Target, a HesB/YadR/YfhF-family protein from Actinomycetes: MLTISESAAEVIKLVLVGGDSSEGSGLRIAPAGDGLQASIASAPEATDQVVEASGIRVFLEEQVAQLLDDKTLDAERDANGELALAVRD

Starting binder, a 122-residue nanobody: QVQLQESGGGLVQAGGSLRLSCAVSGSTRGILIMDWYRQAPGKQRELVASLYIDGRTDYADSVKGRFTITRDNAKNTVYLQMNSLKPEDTAVYYCHATRLASEGPIELEDYWGQGTQVTVSS

Backbone model:
Amino acid sequence: MLTISESAAEVIKLVLVGGDSSEGSGLRIAPAGDGLQASIASAPEATDQVVEASGIRVFLEEQVAQLLDDKTLDAERDANGELALAVRD
Amino acid sequence: QVQLQESGGGLVQAGGSLRLSCAVSGSTRGILIMDWYRQAPGKQRELVASLYIDGRTDYADSVKGRFTITRDNAKNTVYLQMNSLKPEDTAVYYCHATRLASEGPIELEDYWGQGTQVTVSS
């Protein structure tokens, strides 16, 4: 199961607030091209894996849930102030 | 589009105070974080203070207890109150914003002000 770091959970909370999200909303991660894409979703899809941490939810598309098993979703700010979510071991 | 304009910099004696202002205009909806950075000559730019959309604040260790970030929503302005200034605080101070572009896939946008000089004399 994907682990969500405290830093990533904090960023996701900010995104959900800034996106004017309804109760039950979460960050959905799904395939996009050669990689993964995150978006705000009001509910999980029927086959999504739901990961809860620190009051937020992450919805993983079925194949993404398998790909990200044993991984950690983390958040980083680089030296230019750019905030990014990243997956690590 | 977000536009950030700093003001309030200047020359001040050590031990003195200044308040920097960052006027925020344009598409201000979706701003998640407002920051102050600073860059001293010959040094890397460093994060000084952050104000999050949920009201939380964070500070660099070097300024804790001396600097305070606040926001006046009616004026769309973010402030940095700087007290007990030291020569080491001499730098160009930059306002920065992280904004959520809320259409479709999550995209975070970064906006920078032009900077305002703070010079602290010994």
């Amino acid at each position: 199961m994907l682990t969500i770091s405290e830093s990533a959970a904090e960023v996701i909370k900010l995104v959900l607030v800034g996106g004017d999200s309804s109760e039950g909303s979460g960050l959905r991660i799904a395939p996009a091209g050669d990689g993964l894409q995150a978006s705000i979703a009001s509910a999980p899809e029927a086959t999504d894996q739901v990961v809860e941490a620190s009051g937020i939810r992450v919805f993983l598309e079925e194949q993404v849930a398998q790909l990200l098993d044993d991984k950690t979703l983390d958040a980083e700010r680089d030296a230019n102030g750019e905030l990014a979510l990243a997956v690590r071991d | 589009q977000v536009q950030l304009q700093e003001s309030g910099g200047g020359l001040v004696q050590a031990g003195g105070s200044l308040r920097l202002s960052c006027a925020v205009s344009g598409s201000t909806r979706g701003i998640l974080i407002m920051d102050w950075y600073r860059q001293a000559p010959g040094k890397q730019r460093e994060l000084v203070a952050s104000l999050y959309i949920d009201g939380r604040t964070d500070y660099a260790d070097s300024v804790k207890g001396r600097f305070t970030i606040t926001r006046d929503n009616a004026k769309n302005t973010v402030y940095l109150q700087m007290n007990s200034l030291k020569p080491e605080d001499t730098a160009v101070y930059y306002c920065h914003a992280t904004r959520l572009a809320s259409e479709g896939p999550i995209e975070l946008e970064d906006y920078w002000g032009q900077g305002t000089q703070v010079t602290v004399s010994s």

The site combines a target helix carrying Glu10, Leu14, Val15 and Val17, a strand from Gln37 to Ile40, and a turn between Arg77 and Leu83. The binder's CDR1 and CDR2 lie mainly against the helix, while CDR3 reaches all three regions. Numbering is sequential along each chain and follows no antibody scheme.

All structures and outcomes here are model predictions, untested by experiment. Each variant is compared with the template, the best design up to that point.

## Variant 1

For the Asp54Asn, Ile106Leu and Leu108Tyr variant, predicted binding strength falls sharply. In the template, Asp54 grazes target Leu14, Ile106 nestles among target Val15, Leu27 and Ala38 to Ile40, and Leu108 rests on target Leu83. Reshaping two hydrophobic contacts may spoil the fit, but the variant has no reliable placement to confirm this.

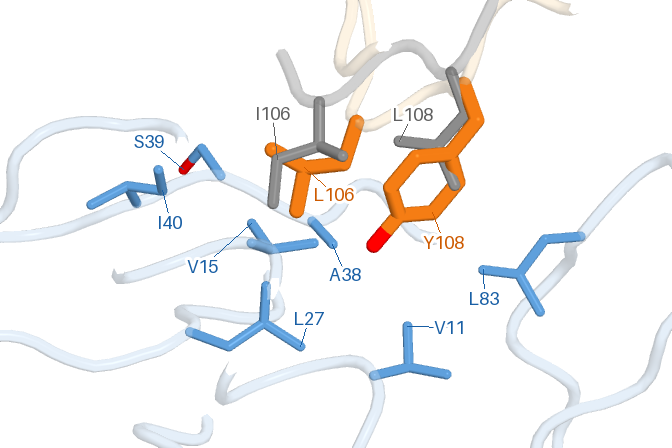
Ile106Leu and Leu108Tyr, laid onto the earlier pose near target Val15, Ala38 and Leu83, with old side chains gray, new ones orange and target residues blue. Only one of the repeated predictions is pictured each time, with dashes for its possible hydrogen bonds; only those that persist from model to model count as bonds in the text.

## Variant 2

Gly30Asp, Asp35Gly and Leu100Ile together give a large predicted regression from the template. Glycine cannot keep the salt bridge from Asp35 to target Arg77. The other changes put a charge beside target Gly18 and move a branch point next to target Val15. With the binding geometry uncertain, any of them could be responsible.

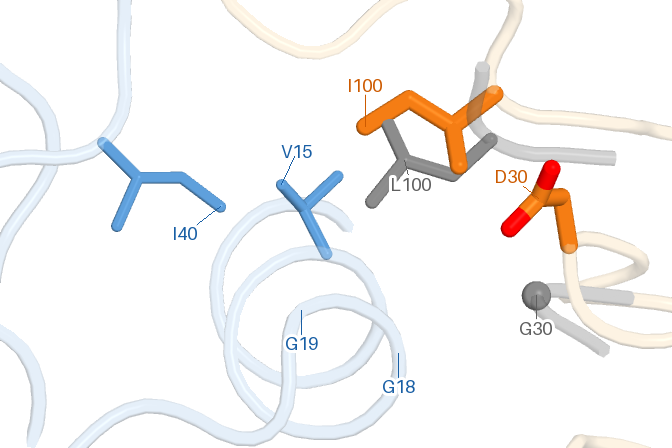
Leu100Ile and Gly30Asp with target Val15, Gly18, Gly19 and Ile40.

## Variant 3

After Tyr52Leu and Leu108Ala, the binder is expected to hold the target far more loosely, and it finds no dependable pose. Tyr52 covers target Leu14 in the template, and Leu108 covers target Leu83. Both replacements are smaller, so lost hydrophobic burial is a plausible cause.

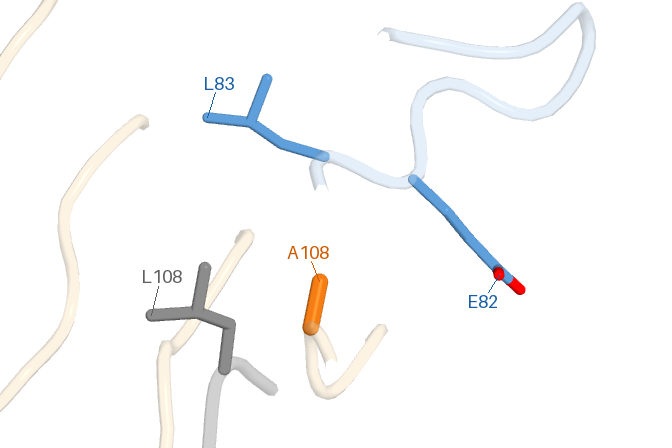
Leu108Ala with target Glu82 and Leu83.

## Variant 4

The Thr98Tyr change greatly reduces predicted affinity. The template's Thr98 only brushes target Gly81. The variant cannot be placed with confidence, which suggests that a large aromatic ring does not fit against this turn.

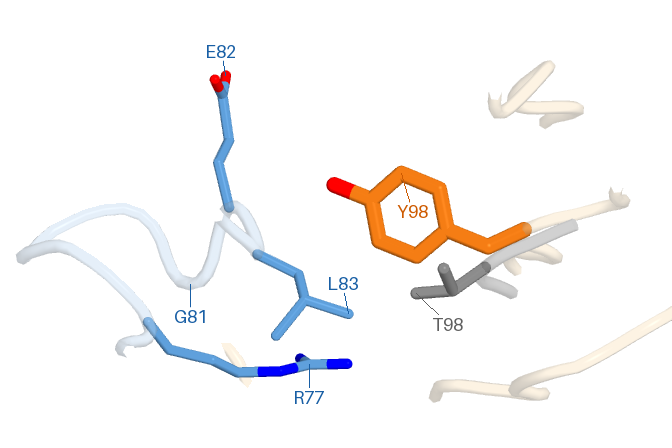
Thr98Tyr with target Arg77, Gly81, Glu82 and Leu83.

## Variant 5

With Arg56Lys, Leu100Phe and Asp110Gly, computed binding weakens. Lys56 does not maintain the salt bridge from Arg56 to target Glu10. Phe100 keeps the contact with target Val15 and adds Gly18 and Ile40, while Gly110 removes a like charge beside target Glu82 and hydrogen-bonds to it through the backbone. These apparent gains may be outweighed by the lost bridge or by glycine's flexibility.

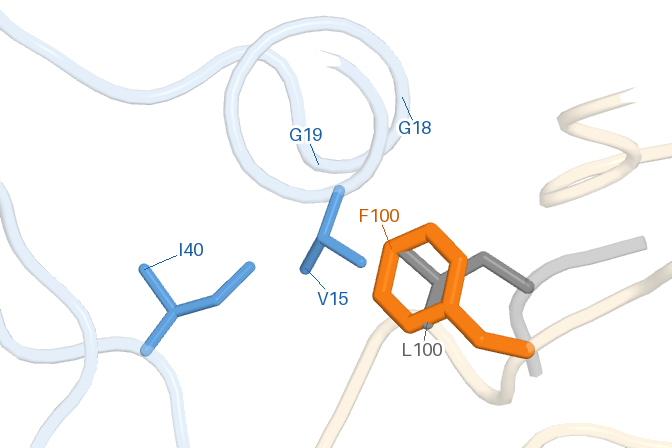
Leu100Phe with target Val15, Gly18, Gly19 and Ile40.

## Variant 6

Tyr52Phe shows essentially no predicted difference from the template, which is retained. Both rings lie against target Leu14, so the tyrosine hydroxyl appears dispensable.

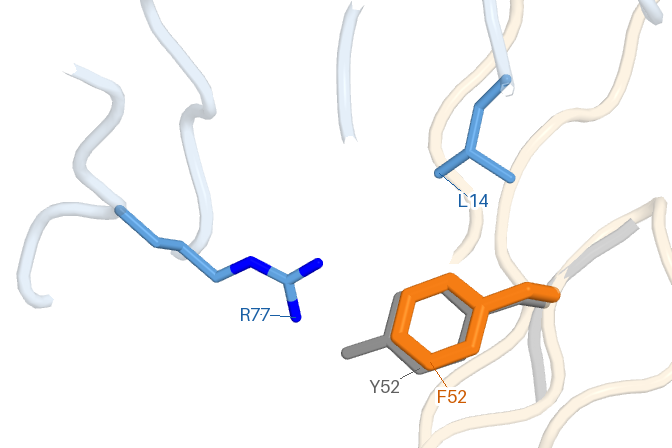
Tyr52Phe with target Leu14 and Arg77.

## Variant 7

After Arg29Tyr and Ile33Leu, the modelled hold on the target is much looser. Tyrosine lacks the charge that pairs Arg29 with target Asp20, and leucine alters the shape that Ile33 presents to target Leu14. No trustworthy pose emerges, and the two effects cannot be separated.

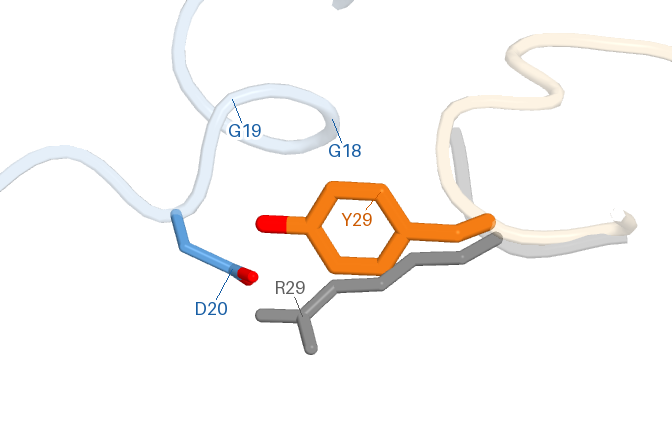
Arg29Tyr, laid onto the earlier pose, with target Gly18, Gly19 and Asp20.

## Variant 8

Gly30Tyr with Tyr52Val lowers predicted affinity steeply and leaves the binder's placement unresolved. Gly30 just meets target Gly18 in the template, where a ring may lack room. Valine at 52 may also be too short to cover target Leu14 as tyrosine does.

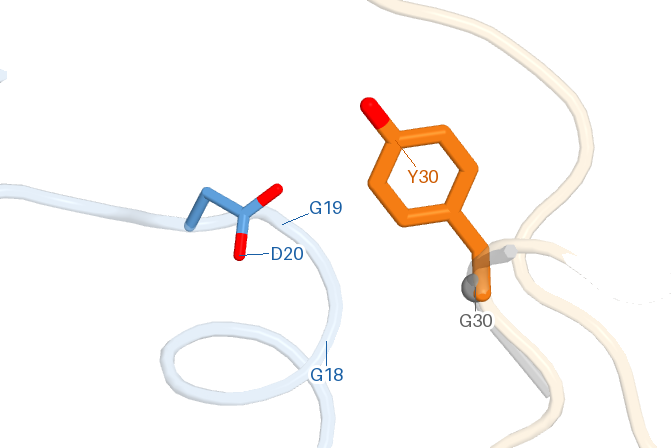
Gly30Tyr with target Gly18, Gly19 and Asp20.

## Variant 9

For the Ile106Trp variant, predicted binding strength drops steeply. The pose shifts, and Trp106 keeps target Leu27 and Ala38 and reaches Leu85, but gives up Val15, Ser39 and Ile40. The backbone hydrogen bond to target Ala38 is lost, as is the contact of binder Pro105 with target Gln37.

Binder Tyr37 and Asp54 gain contacts with target Gly81 and Leu14, respectively, without making up the difference. The indole seems too bulky to preserve the loop's fit along the strand.

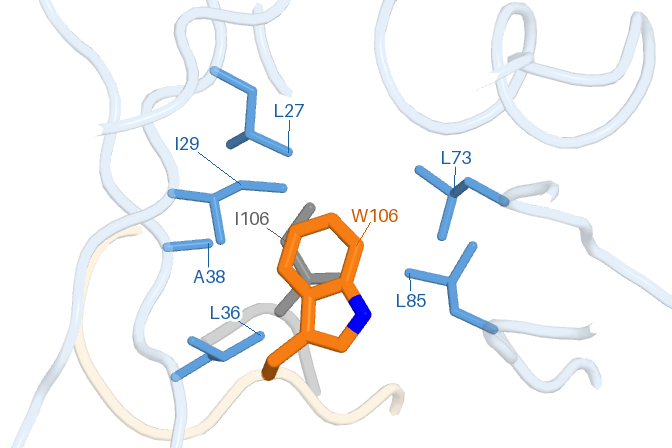
Ile106Trp, with the old binder laid onto the new pose, near target Leu27, Ala38 and Leu85.

## Variant 10

Arg56Thr, Ile106Leu and Asp110Leu leave predicted binding about level with the template, which stays in place. In a shifted pose, Leu106 sits among target Ile29, Leu36, Ala38 and Leu85, and its backbone hydrogen bond moves from Ala38 to Leu36. Leu110 touches target Glu82 without charge repulsion.

The salt bridges from binder positions 56 and 35 to target Glu10 and Arg77 disappear, along with the Pro105 contact. Binder Asp54 now meets target Leu14 and Val17, and Glu103 meets target Ser39. Gains and losses appear to balance, and Ile106Leu alone need not explain variant 1.

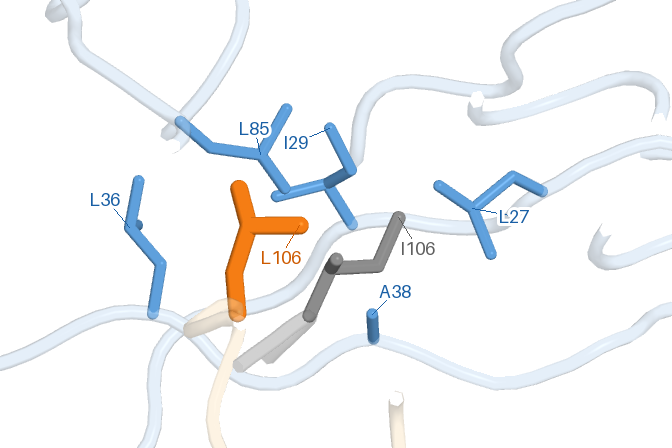
Ile106Leu, with the old binder laid onto the new pose, near target Ile29, Leu36, Ala38 and Leu85.

## Variant 11

After Ala101Pro and Asp110Ser, the binder is predicted to hold the target more loosely. Position 101 has no lasting contact before or after, and Ser110 remains against target Glu82. The pose moves, however, and Ile106 loses target Val15, Leu27 and its backbone bond to Ala38, despite added contacts at target Leu14, Gly18 and Gly81. Proline restricts the backbone and may distort CDR3 from a distance.

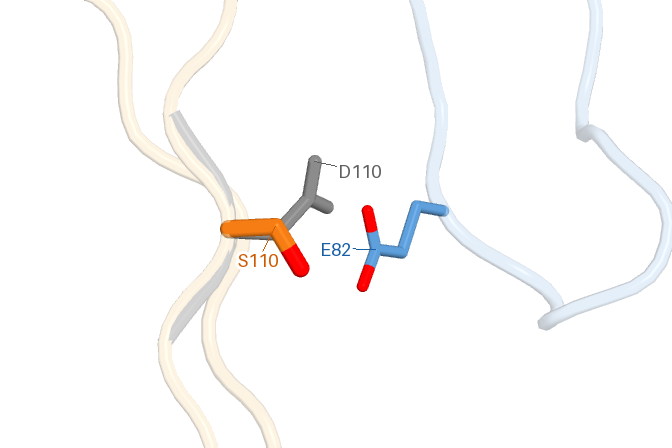
Asp110Ser, with the old binder laid onto the new pose, beside target Glu82.

## Variant 12

Gly55Asp with Ile106Val enhances predicted affinity, and this variant becomes the template. Position 55 stays clear of the target. Val106 no longer reaches target Ile40 but keeps Val15, Leu27, Ala38 and Ser39, including the backbone bond to Ala38. Valine's compact, strand-favoring shape may suit this pairing, although the contacts themselves do not explain the gain.

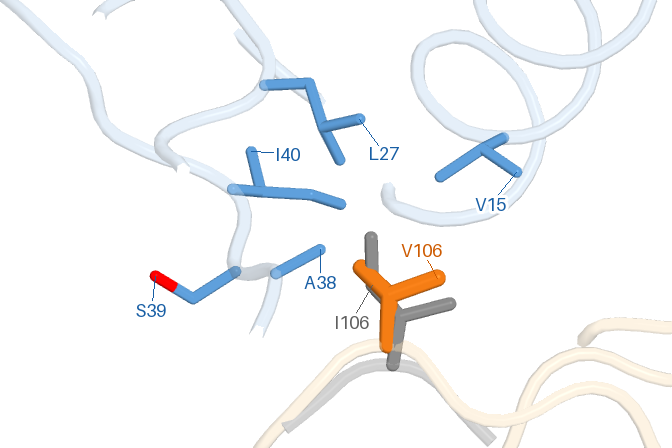
Ile106Val with target Val15, Leu27, Ala38, Ser39 and Ile40.

## Variant 13

For the Ile53Met variant, computed binding strength shrinks greatly. Ile53 touches target Val17 in this template, whereas Met53 also reaches Leu14 and Gly18. The wider contact does not account for the loss, though a flexible chain may cost more to order against the helix than a branched one.

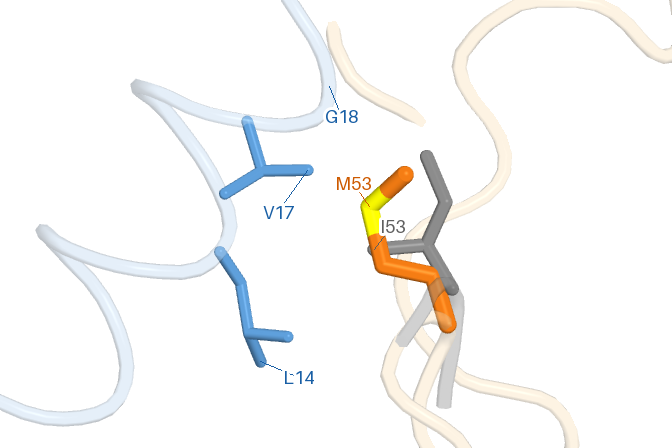
Ile53Met with target Leu14, Val17 and Gly18.

## Variant 14

Leu32Asp, Ser50Gly and Asp110Tyr mark a large predicted step back from the template, with no credible pose. Leu32 lies on target Leu14 and Val15, where burying a carboxylate is likely to be costly. The loss of Ser50's slight contact with target Arg77, or added bulk beside target Glu82, may also contribute.

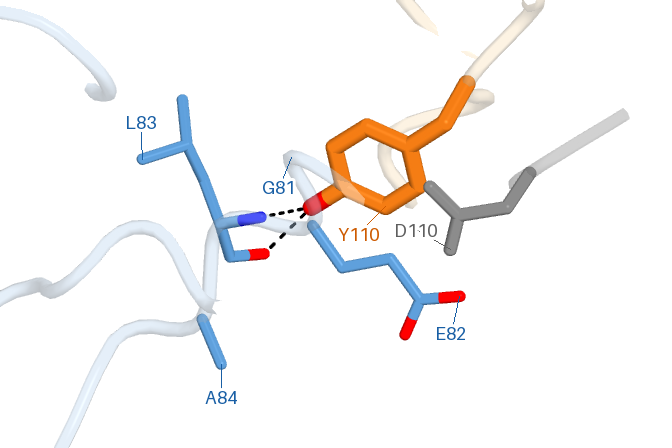
Asp110Tyr with target Gly81, Glu82, Leu83 and Ala84.

## Variant 15

After Gly104Asp, the binder is expected to hold the target more tightly, and the change is carried forward. Gly104 has no persistent contact, whereas Asp104 rests against target Ser39 and hydrogen-bonds to it. Neighboring binder Glu103 also gains side-by-side contact and a backbone hydrogen bond with target Ile40. Replacing a flexible glycine with a hydrogen-bond acceptor probably steadies CDR3 along the strand.

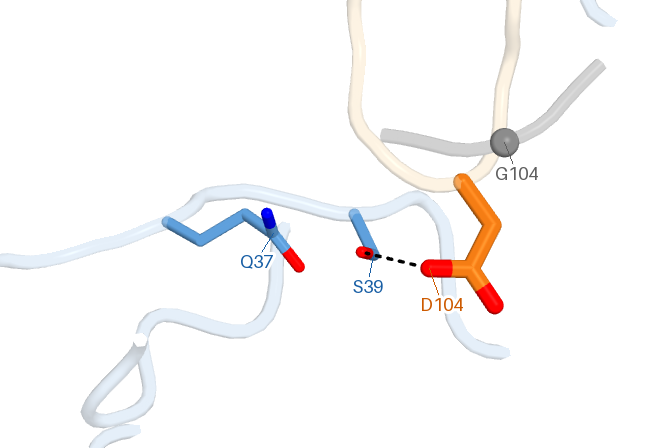
Gly104Asp with target Gln37 and Ser39.

## Variant 16

Leu32Arg, Arg56Lys and Pro105Arg sharply reduce predicted affinity, and no convincing pose remains. In this template, Leu32 covers target Leu14 and Val15, Arg56 only skims target Glu10 and Leu14, and Pro105 rests on target Gln37. A charge at 32 again looks ill suited to the hydrophobic helix face, though removing proline may also loosen CDR3.

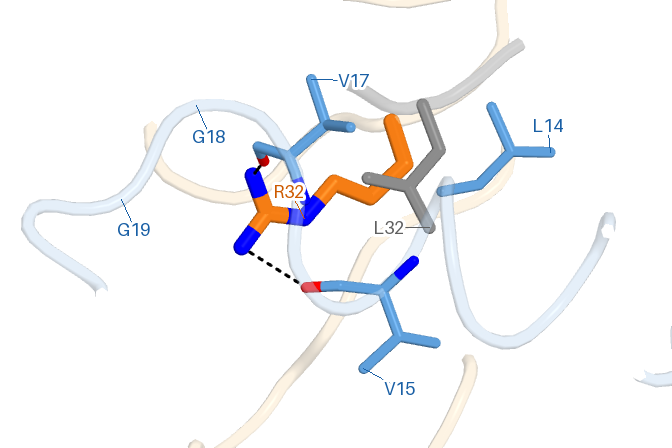
Leu32Arg with target Leu14, Val15, Val17 and Gly18.

## Variant 17

With Arg29Pro, Ile53Leu and Thr98Asp, predicted binding weakens severely and the pose becomes uncertain. Proline cannot keep Arg29's salt bridge to target Asp20, and leucine reshapes Ile53's contact with target Leu14 and Val17. Position 98, which grazes target Gly81, acquires a negative charge near the acidic Glu82. Each is a possible cause.

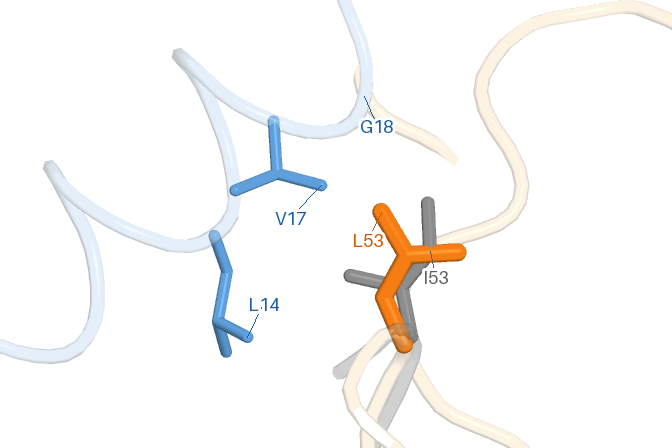
Ile53Leu, laid onto the earlier pose, with target Leu14, Val17 and Gly18.

## Variant 18

Asp55Gly, Glu103Pro and Leu108Phe are predicted to bind about as well as the template and are not adopted. Position 55 remains out of contact. Pro103 loses target Gly19 but keeps Ile40 and the backbone bond, presumably through its carbonyl. Phe108 adds target Val15 to its Leu83 contact, while binder Val106 loses Val15 and Thr98 gains Leu83. Hydrophobic coverage seems to be mostly redistributed.

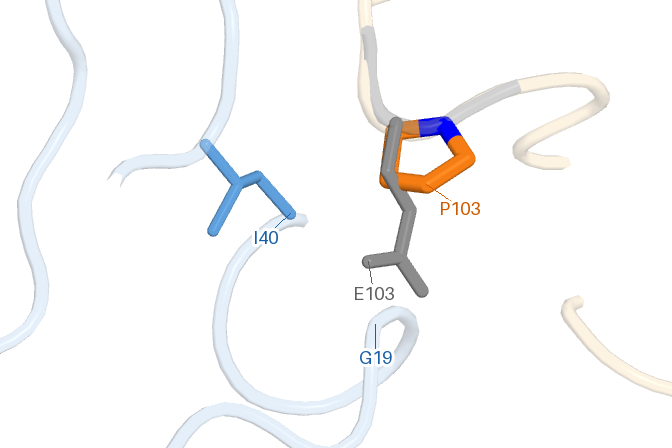
Glu103Pro with target Gly19 and Ile40.

## Variant 19

After Thr98Ile, Ala101Val and Asp110Ser, the modelled hold on the target tightens, and the variant becomes the template. Where Thr98 only brushed target Gly81, Ile98 lies against Leu83. Ser110 replaces a like-charge encounter with a hydrogen bond to target Glu82, and Val101, like alanine, makes no steady contact. Binder Arg45 and His96 gain hydrogen bonds to the backbone of target Ala79 and Gly81, respectively.

The turn appears better matched overall, but no single change can take the credit. Asp110Ser also occurs in variant 11, so its effect may depend on the rest of the loop.

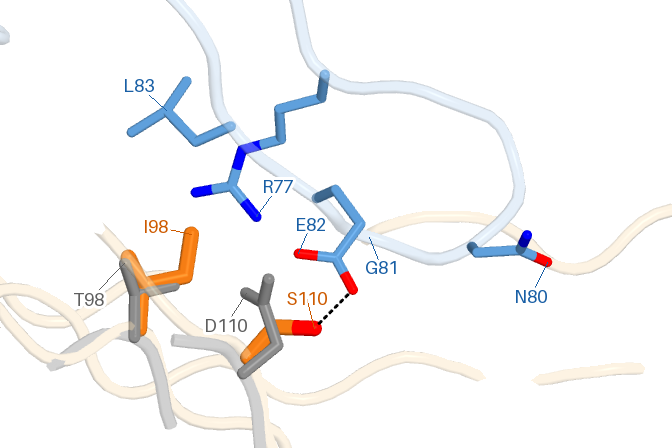
Asp110Ser and Thr98Ile with target Gly81, Glu82 and Leu83.

## The resulting design

Variant 19 is the best design overall: QVQLQESGGGLVQAGGSLRLSCAVSGSTRGILIMDWYRQAPGKQRELVASLYIDDRTDYADSVKGRFTITRDNAKNTVYLQMNSLKPEDTAVYYCHAIRLVSEDPVELESYWGQGTQVTVSS

It carries Gly55Asp, Thr98Ile, Ala101Val, Gly104Asp, Ile106Val and Asp110Ser. Its predicted binding is far stronger than that of the starting binder, and its interface is modelled with confidence.

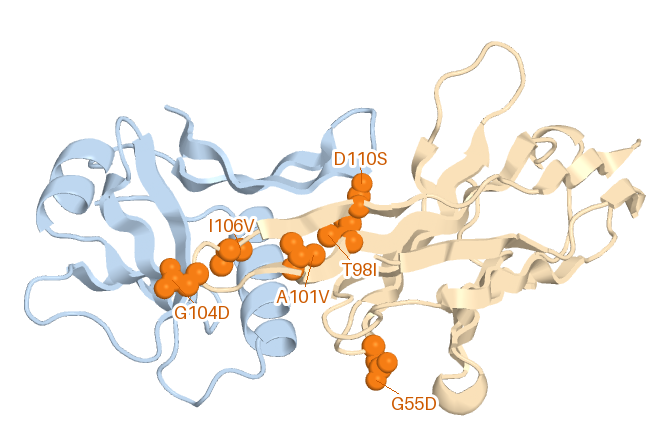
The whole final complex, with the target pale blue, the binder pale orange and side chains that differ from the start as orange spheres.

## What the predictions favor

On the target helix around Leu14, Val15 and Val17, the predictions favor hydrophobic cover from binder Leu32, Ile33, Ile53 and Leu100, with an aromatic ring at 52. Along the target strand, they favor backbone pairing from binder positions 103 and 106, a compact aliphatic residue at 106, and aspartate at 104 facing target Ser39.

At the target turn, the preferred arrangement has binder Ile98 and Leu108 against Leu83 and a small, neutral hydrogen-bonding residue at 110 beside Glu82. Binder Tyr37, Arg45, His96 and Trp112 add hydrogen bonds here, and salt bridges join binder Asp35 and Arg56 to target Arg77 and Glu10.

The clearest changes to avoid, each examined alone, are tyrosine at 98, tryptophan at 106 and methionine at 53. Charge at 32, proline at 101 and smaller aliphatic residues at 52 also appear unfavorable, though only in combination with other changes. Added contacts alone do not raise predicted affinity, and the improved variants all keep the CDR3 backbone paired with the target strand.